Scientist: The target is EspC, a type VII ESX excreted virulence factor from Streptosporangiaceae: MVGRELEIDQVSLTGAVLRMREPVDLFGQHADALLQAVAGGERSAWGIGVIGMAMDQVNERLSQACGHLHSNLCEIGTSIQAMADQAHAAELADVAAIRAVGQNLDPPTRWRSV

The starting design is a 70-residue minibinder: MKQIKILKKLVEELKEDVEKAKKNLKELYKEKLISKEQFEKILSKIEENFEMIEQLEKALEELEEEIEKQ

Here is the predicted structure of the unmutated complex.
Amino acid sequence: MVGRELEIDQVSLTGAVLRMREPVDLFGQHADALLQAVAGGERSAWGIGVIGMAMDQVNERLSQACGHLHSNLCEIGTSIQAMADQAHAAELADVAAIRAVGQNLDPPTRWRSV
Amino acid sequence: MKQIKILKKLVEELKEDVEKAKKNLKELYKEKLISKEQFEKILSKIEENFEMIEQLEKALEELEEEIEKQ
């Protein structure tokens, strides 16, 4: 009984982590594409002259914003990973507490042959 | 310019992804799969991404306006 509830809770926690990581991973892919498009549009791609000078100014703002976006995405990923780690640690602590109280439920191997 | 329209499309995809992350986060909280503290922490980061996306949108609009002035 107890082991089954723990497995159900771990599946639910694993699913929750995956549901949070999915949009973050897509965001990272799309952010990478944007950063590549901005970098591939270096000054030579945007032209030379007055338009090129205006493009350089805006491109610098785009690059700075993309840099902040990338940094923030890494922080979000770290927070989601911490959430996964905390959920896993809580699961392990629940198992350890159950073993401390009595016999958890590696039933085939836990019995001391008493 | 075609390249600007491509960049605007990419930024729109970022916005859609952040909206989905926010929606999924709210669903996890409603399902009680994450704590209120976890929810608020991650939500704050998602809102920061919305602000950065708005900055990207504004930068692209300014670029488009500057090209039209030329």

How does it sit?

Colleague: Its two helices lie along the helical target. On the first, binder L10, L14 and V18 cover a patch around target F27 and L34, while binder E27 and E31 pair with target R19. The second runs past target I76, L69 and V58. All structures and outcomes here are computed, so experiments might show something different.

Scientist: In the first helix, binder L10 touches target A33 and L34, and binder K20 touches target P23. Is binding worse or better with L10A/K20M?

Colleague: Predicted to be worse than the reference, our best design so far. No reliable pose emerges. Alanine may give up hydrophobic contact, but the two edits cannot be separated.

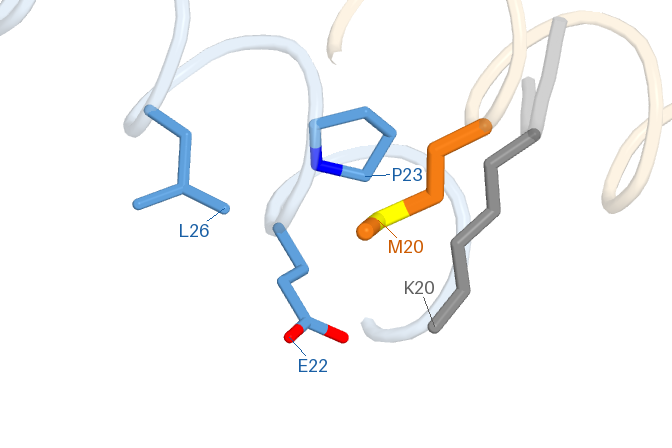
K20M near target E22, P23 and L26, with the old side chain gray, the new one orange and target residues blue. In every panel, a dashed line is a polar contact in that particular model; the text counts only contacts that most of the models share.

Scientist: Binder V18 rests against target F27. How does V18Y stack up against the reference?

Colleague: Behind it in predicted binding, with its placement uncertain. Tyrosine may be too bulky for the space valine fills.

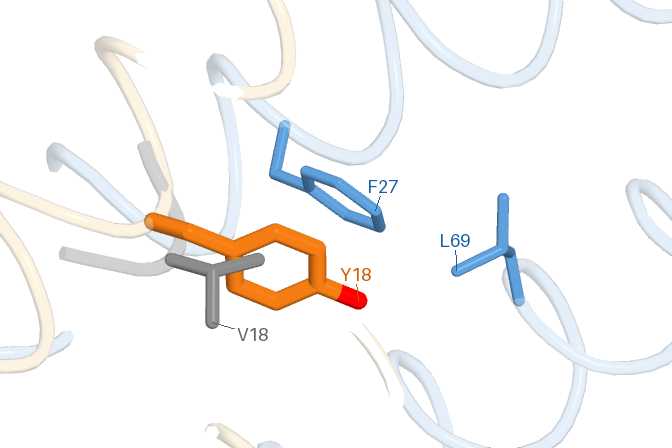
V18Y beside target F27 and L69.

Scientist: Binder E27 forms a salt bridge with target R19. Does E27V sacrifice binding strength?

Colleague: Yes, predicted strength is sacrificed. There is no dependable pose to inspect, but valine cannot pair with arginine's positive charge, a likely cost.

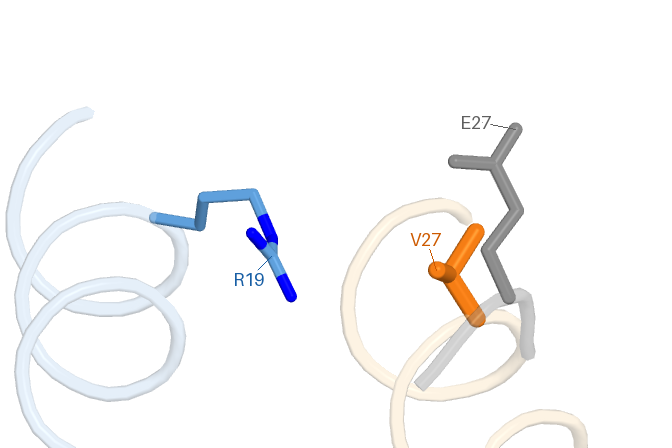
E27V beside target R19.

Scientist: Binder E31 also bridges to target R19. Is binding diminished in the E31D mutant?

Colleague: Yes, modelled binding is diminished, and the pose is unresolved. Aspartate keeps the charge but is one carbon shorter, so reach may matter.

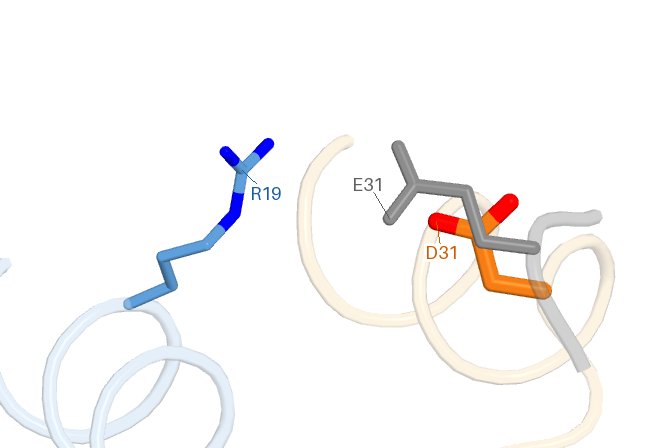
E31D beside target R19.

Scientist: Binder N24 hydrogen-bonds to the backbone of target R19. On the second helix, binder N49 touches target L69 and hydrogen-bonds to target N72. Is binding worse or better with N24V/N49D?

Colleague: Better, by prediction, and this becomes the reference. V24 lies against target R19 and M20, while D49 keeps asparagine's contacts and adds target H68. Elsewhere, binder I4 gains target M55, and binder V11 trades target L34 for L62. Valine may suit the nonpolar stretches of its neighbours, and aspartate the nearby histidine, but neither can be credited alone.

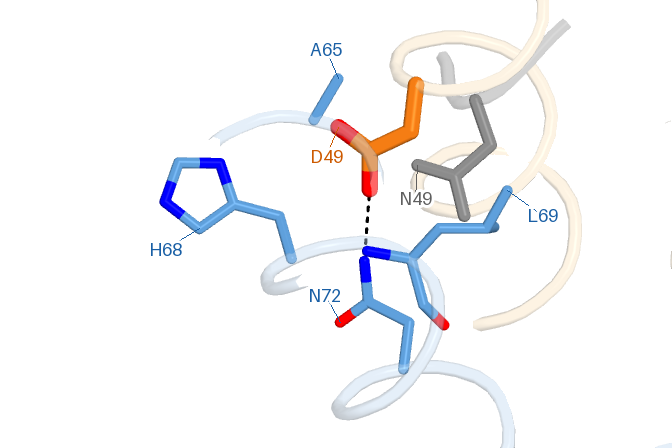
N49D among target A65, H68, L69 and N72, with the old binder laid onto the new pose.

Scientist: Binder L14 nestles against target F27, H30 and A31. How does L14Q compare with the new reference?

Colleague: Far behind in predicted binding, with no trustworthy pose. A polar amide probably suits this largely hydrophobic patch poorly.

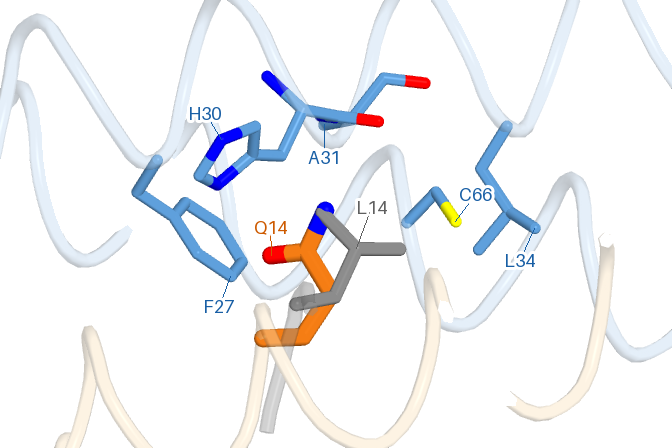
L14Q among target F27, H30, A31, L34 and C66.

Scientist: Take binder L14 again, together with L56, which meets target V58, R61 and L62. Does L14E/L56M sacrifice strength?

Colleague: Yes, computed strength falls. Both positions keep their partners, and E14 adds a hydrogen bond to the backbone of target A31. Burying a charge may cost more than that bond repays, though methionine could contribute.

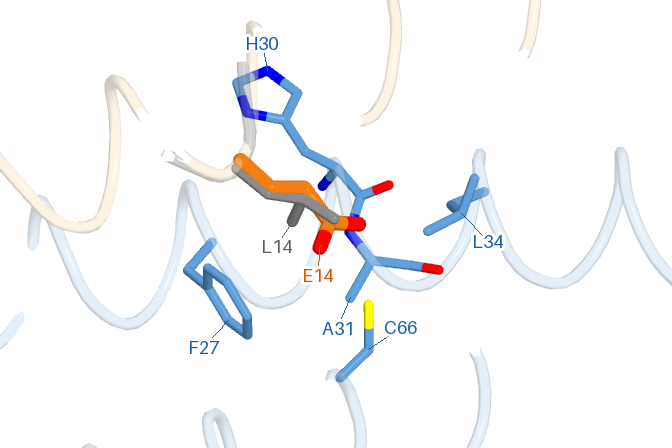
L14E among target F27, H30, A31, L34 and C66.

Scientist: Binder A59, on the second helix, only grazes target V58. Is binding diminished with A59L?

Colleague: No, it is predicted to be about the same, so the reference stands. Leucine makes fuller contact with target V58, apparently to little benefit.

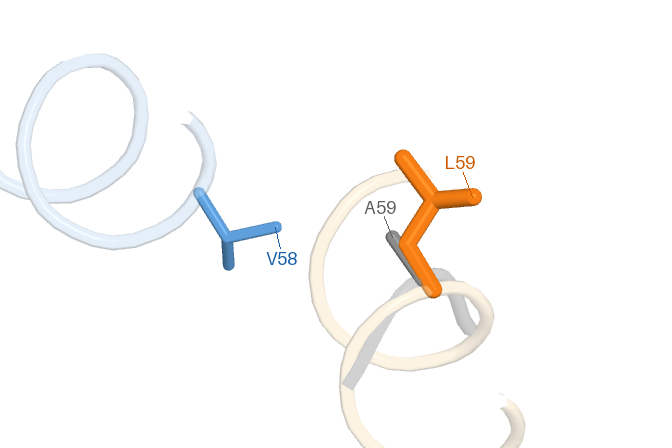
A59L beside target V58.

Scientist: Back to binder E31 and its salt bridge with target R19. Is binding worse or better with E31Q?

Colleague: Worse, in the prediction. Glutamine finds no lasting target contact. Together with E31D, this suggests the position needs both charge and length.

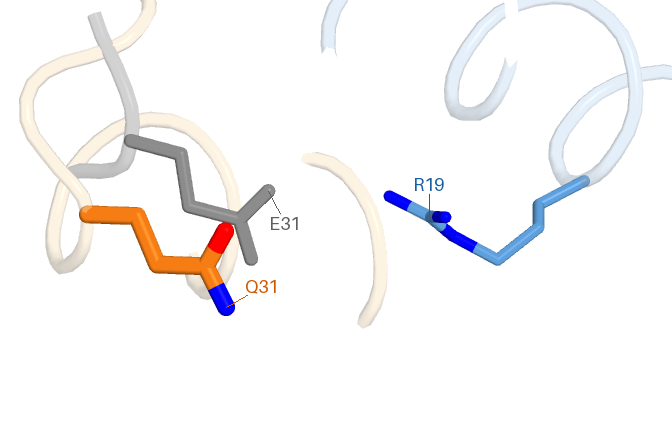
E31Q beside target R19.

Scientist: Binder E13 leans on target H30. How does E13K stack up against the reference?

Colleague: Ahead in predicted binding, so it is carried forward. Lysine still touches target H30, and binder Q3 gains target G41. The charge reversal may improve the electrostatics, but the contacts offer no clear explanation.

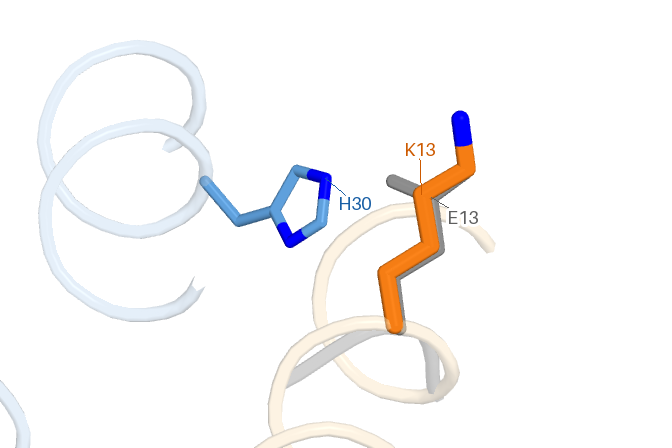
E13K beside target H30.

Scientist: Binder M52, midway along the second helix, now touches target A65. Does M52W sacrifice strength?

Colleague: Yes, a large loss is predicted. Tryptophan still meets target A65, but binder Q3, I4 and L56 lose target G41, M55 and R61, respectively. The rigid ring may disturb how both helices sit.

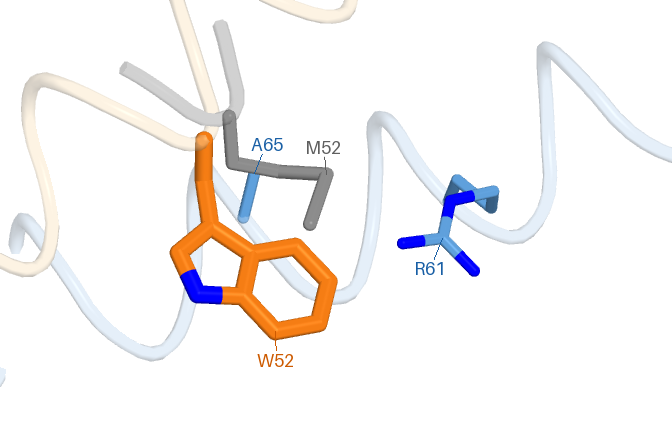
M52W beside target R61 and A65.

Scientist: Binder M1, at the chain's tip, brushes target W46, while binder L56 contacts target V58, R61 and L62. Is binding diminished with M1N/L56M?

Colleague: Yes, expected binding is diminished. N1 only skims target A45 and W46, and M56 keeps leucine's partners. Both mutants containing L56M lose ground, which casts suspicion on it, but it never appears alone.

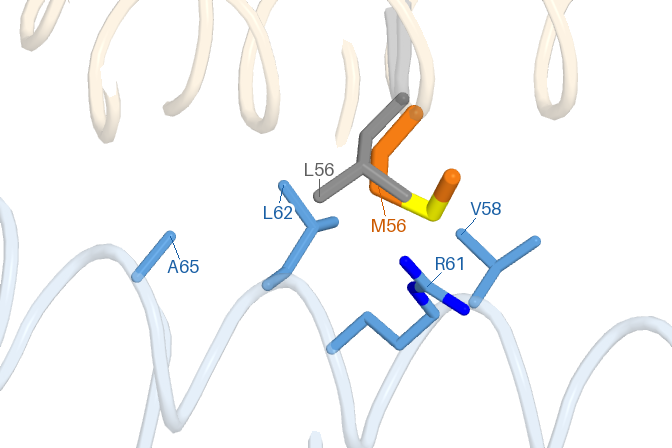
L56M among target V58, R61, L62 and A65.

Scientist: One turn beyond that same L56, binder L60 touches target M55 and V58. Is binding worse or better with L56F/L60F?

Colleague: Worse, as modelled. F56 trades target V58 for A65, F60 loses target M55, and binder Q3 loses its hydrogen bond to the backbone of target A37. Two aromatic rings may crowd this stretch, though their separate effects are unknown.

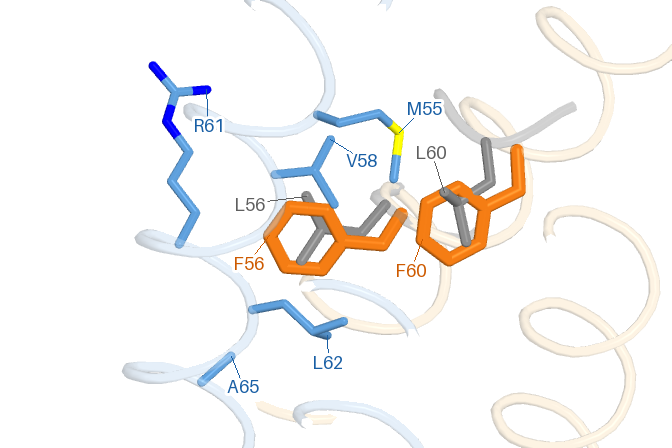
L56F/L60F among target M55, V58, R61, L62 and A65.

Scientist: Further along, binder L63 sits against target A54 and M55. Where does L63M stand against the reference?

Colleague: Behind it in computed binding. Methionine keeps both partners, while binder Q3 loses target G41. Branched leucine may fit more snugly, but the local contacts don't explain the drop.

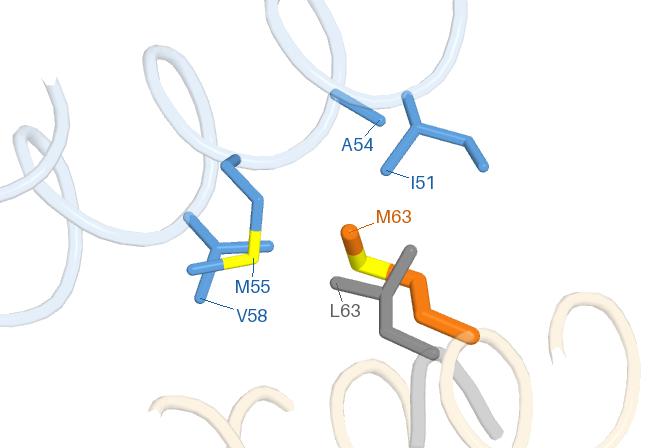
L63M among target I51, A54, M55 and V58.

Scientist: Binder L10 still covers target A33 and L34. Does L10I sacrifice strength?

Colleague: No, predicted strength is roughly preserved, and the reference keeps leucine. Isoleucine holds both contacts and adds target H30, suggesting that a similarly sized hydrophobic residue serves equally well.

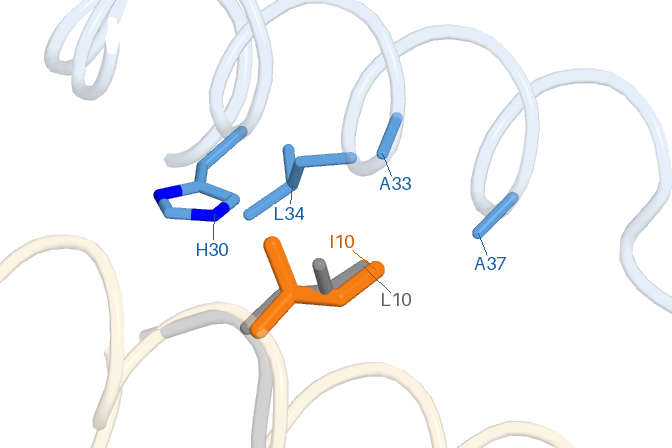
L10I among target H30, A33, L34 and A37.

Scientist: Binder L7 makes only glancing contact with target L34, A37, V38, M55 and N59. Is binding diminished with L7M?

Colleague: No, predicted binding is greatly enhanced, making this the reference. Methionine settles onto target L34 and V38. Binder V11, K20 and A21 pick up target L34, P23 and M20, respectively, though some other contacts go. The longer, flexible side chain probably reaches a surface that leucine could only skim.

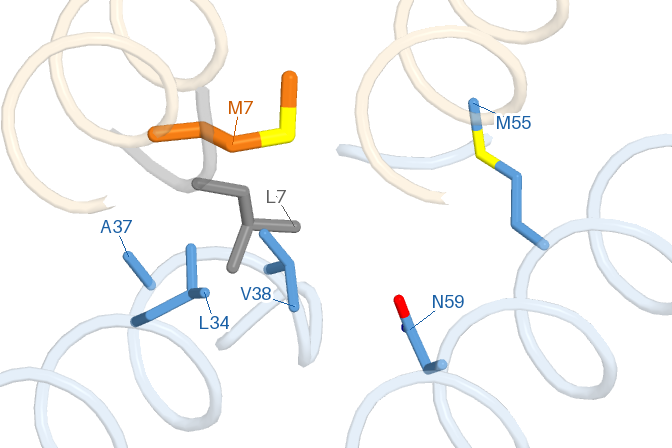
L7M among target L34, A37, V38, M55 and N59.

Scientist: Binder D17 touches target L26 and F27, and hydrogen-bonds to target H30 and the backbone of F27. Is binding worse or better with D17M?

Colleague: Far worse, by prediction. Both hydrogen bonds vanish and the binder shifts, putting methionine against target P23, F27 and L69 and pulling binder M7 off target L34. Aspartate's bonds probably hold the first helix in register.

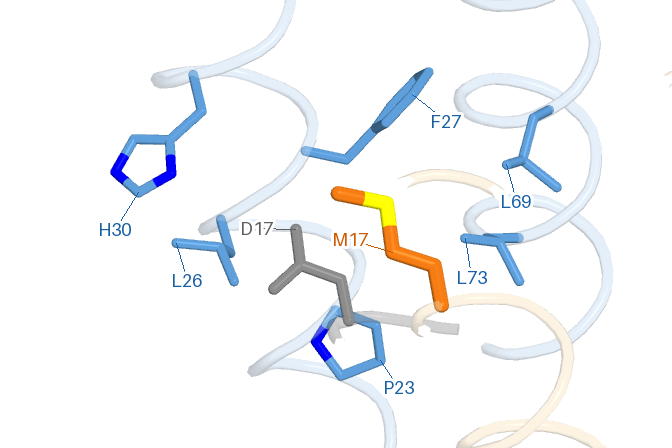
D17M among target P23, L26, F27, H30, L69 and L73.

Scientist: Binder I42, early in the second helix, contacts target I76. How does I42L stack up?

Colleague: Roughly level in predicted binding, so the reference is unchanged. Leucine meets the same partner, and either shape seems acceptable.

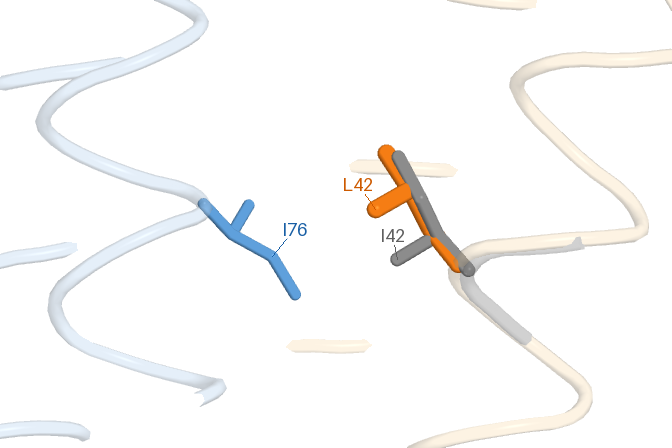
I42L beside target I76.

Scientist: Which design is best overall?

Colleague: The one carrying L7M/E13K/N24V/N49D, predicted to bind far better than the start, with a confidently modelled interface: MKQIKIMKKLVEKLKEDVEKAKKVLKELYKEKLISKEQFEKILSKIEEDFEMIEQLEKALEELEEEIEKQ

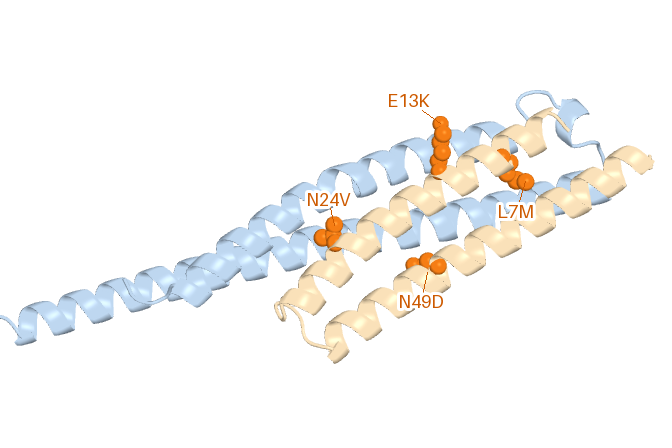
The final complex, with the target pale blue, the binder pale orange and the side chains that differ from the start as orange spheres.

Scientist: What does this target want from a binder?

Colleague: The predictions favor a first helix with a well-fitted hydrophobic face toward target F27, L34 and V38: methionine at binder position 7, leucine or isoleucine at 10, leucine at 14 and compact valine at 18. They also favor specific polar partners, with binder D17 bonding to target H30 and glutamates at 27 and 31. In the final model, binder E27 bridges to target R19, while binder E31 hydrogen-bonds to target S12. Lysine is preferred to glutamate at binder position 13, and V24 and D49 are favored as a pair.

On the second helix, they favor keeping binder M52 and the leucines at 56, 60 and 63, along the target stretch from A54 to A65. Binder positions 42 and 59 accept leucine without gain. They argue against aromatic bulk at 18, at 52, or at 56 and 60 together, against polar residues at 14, and against giving up the acidic side chains at 17, 27 and 31.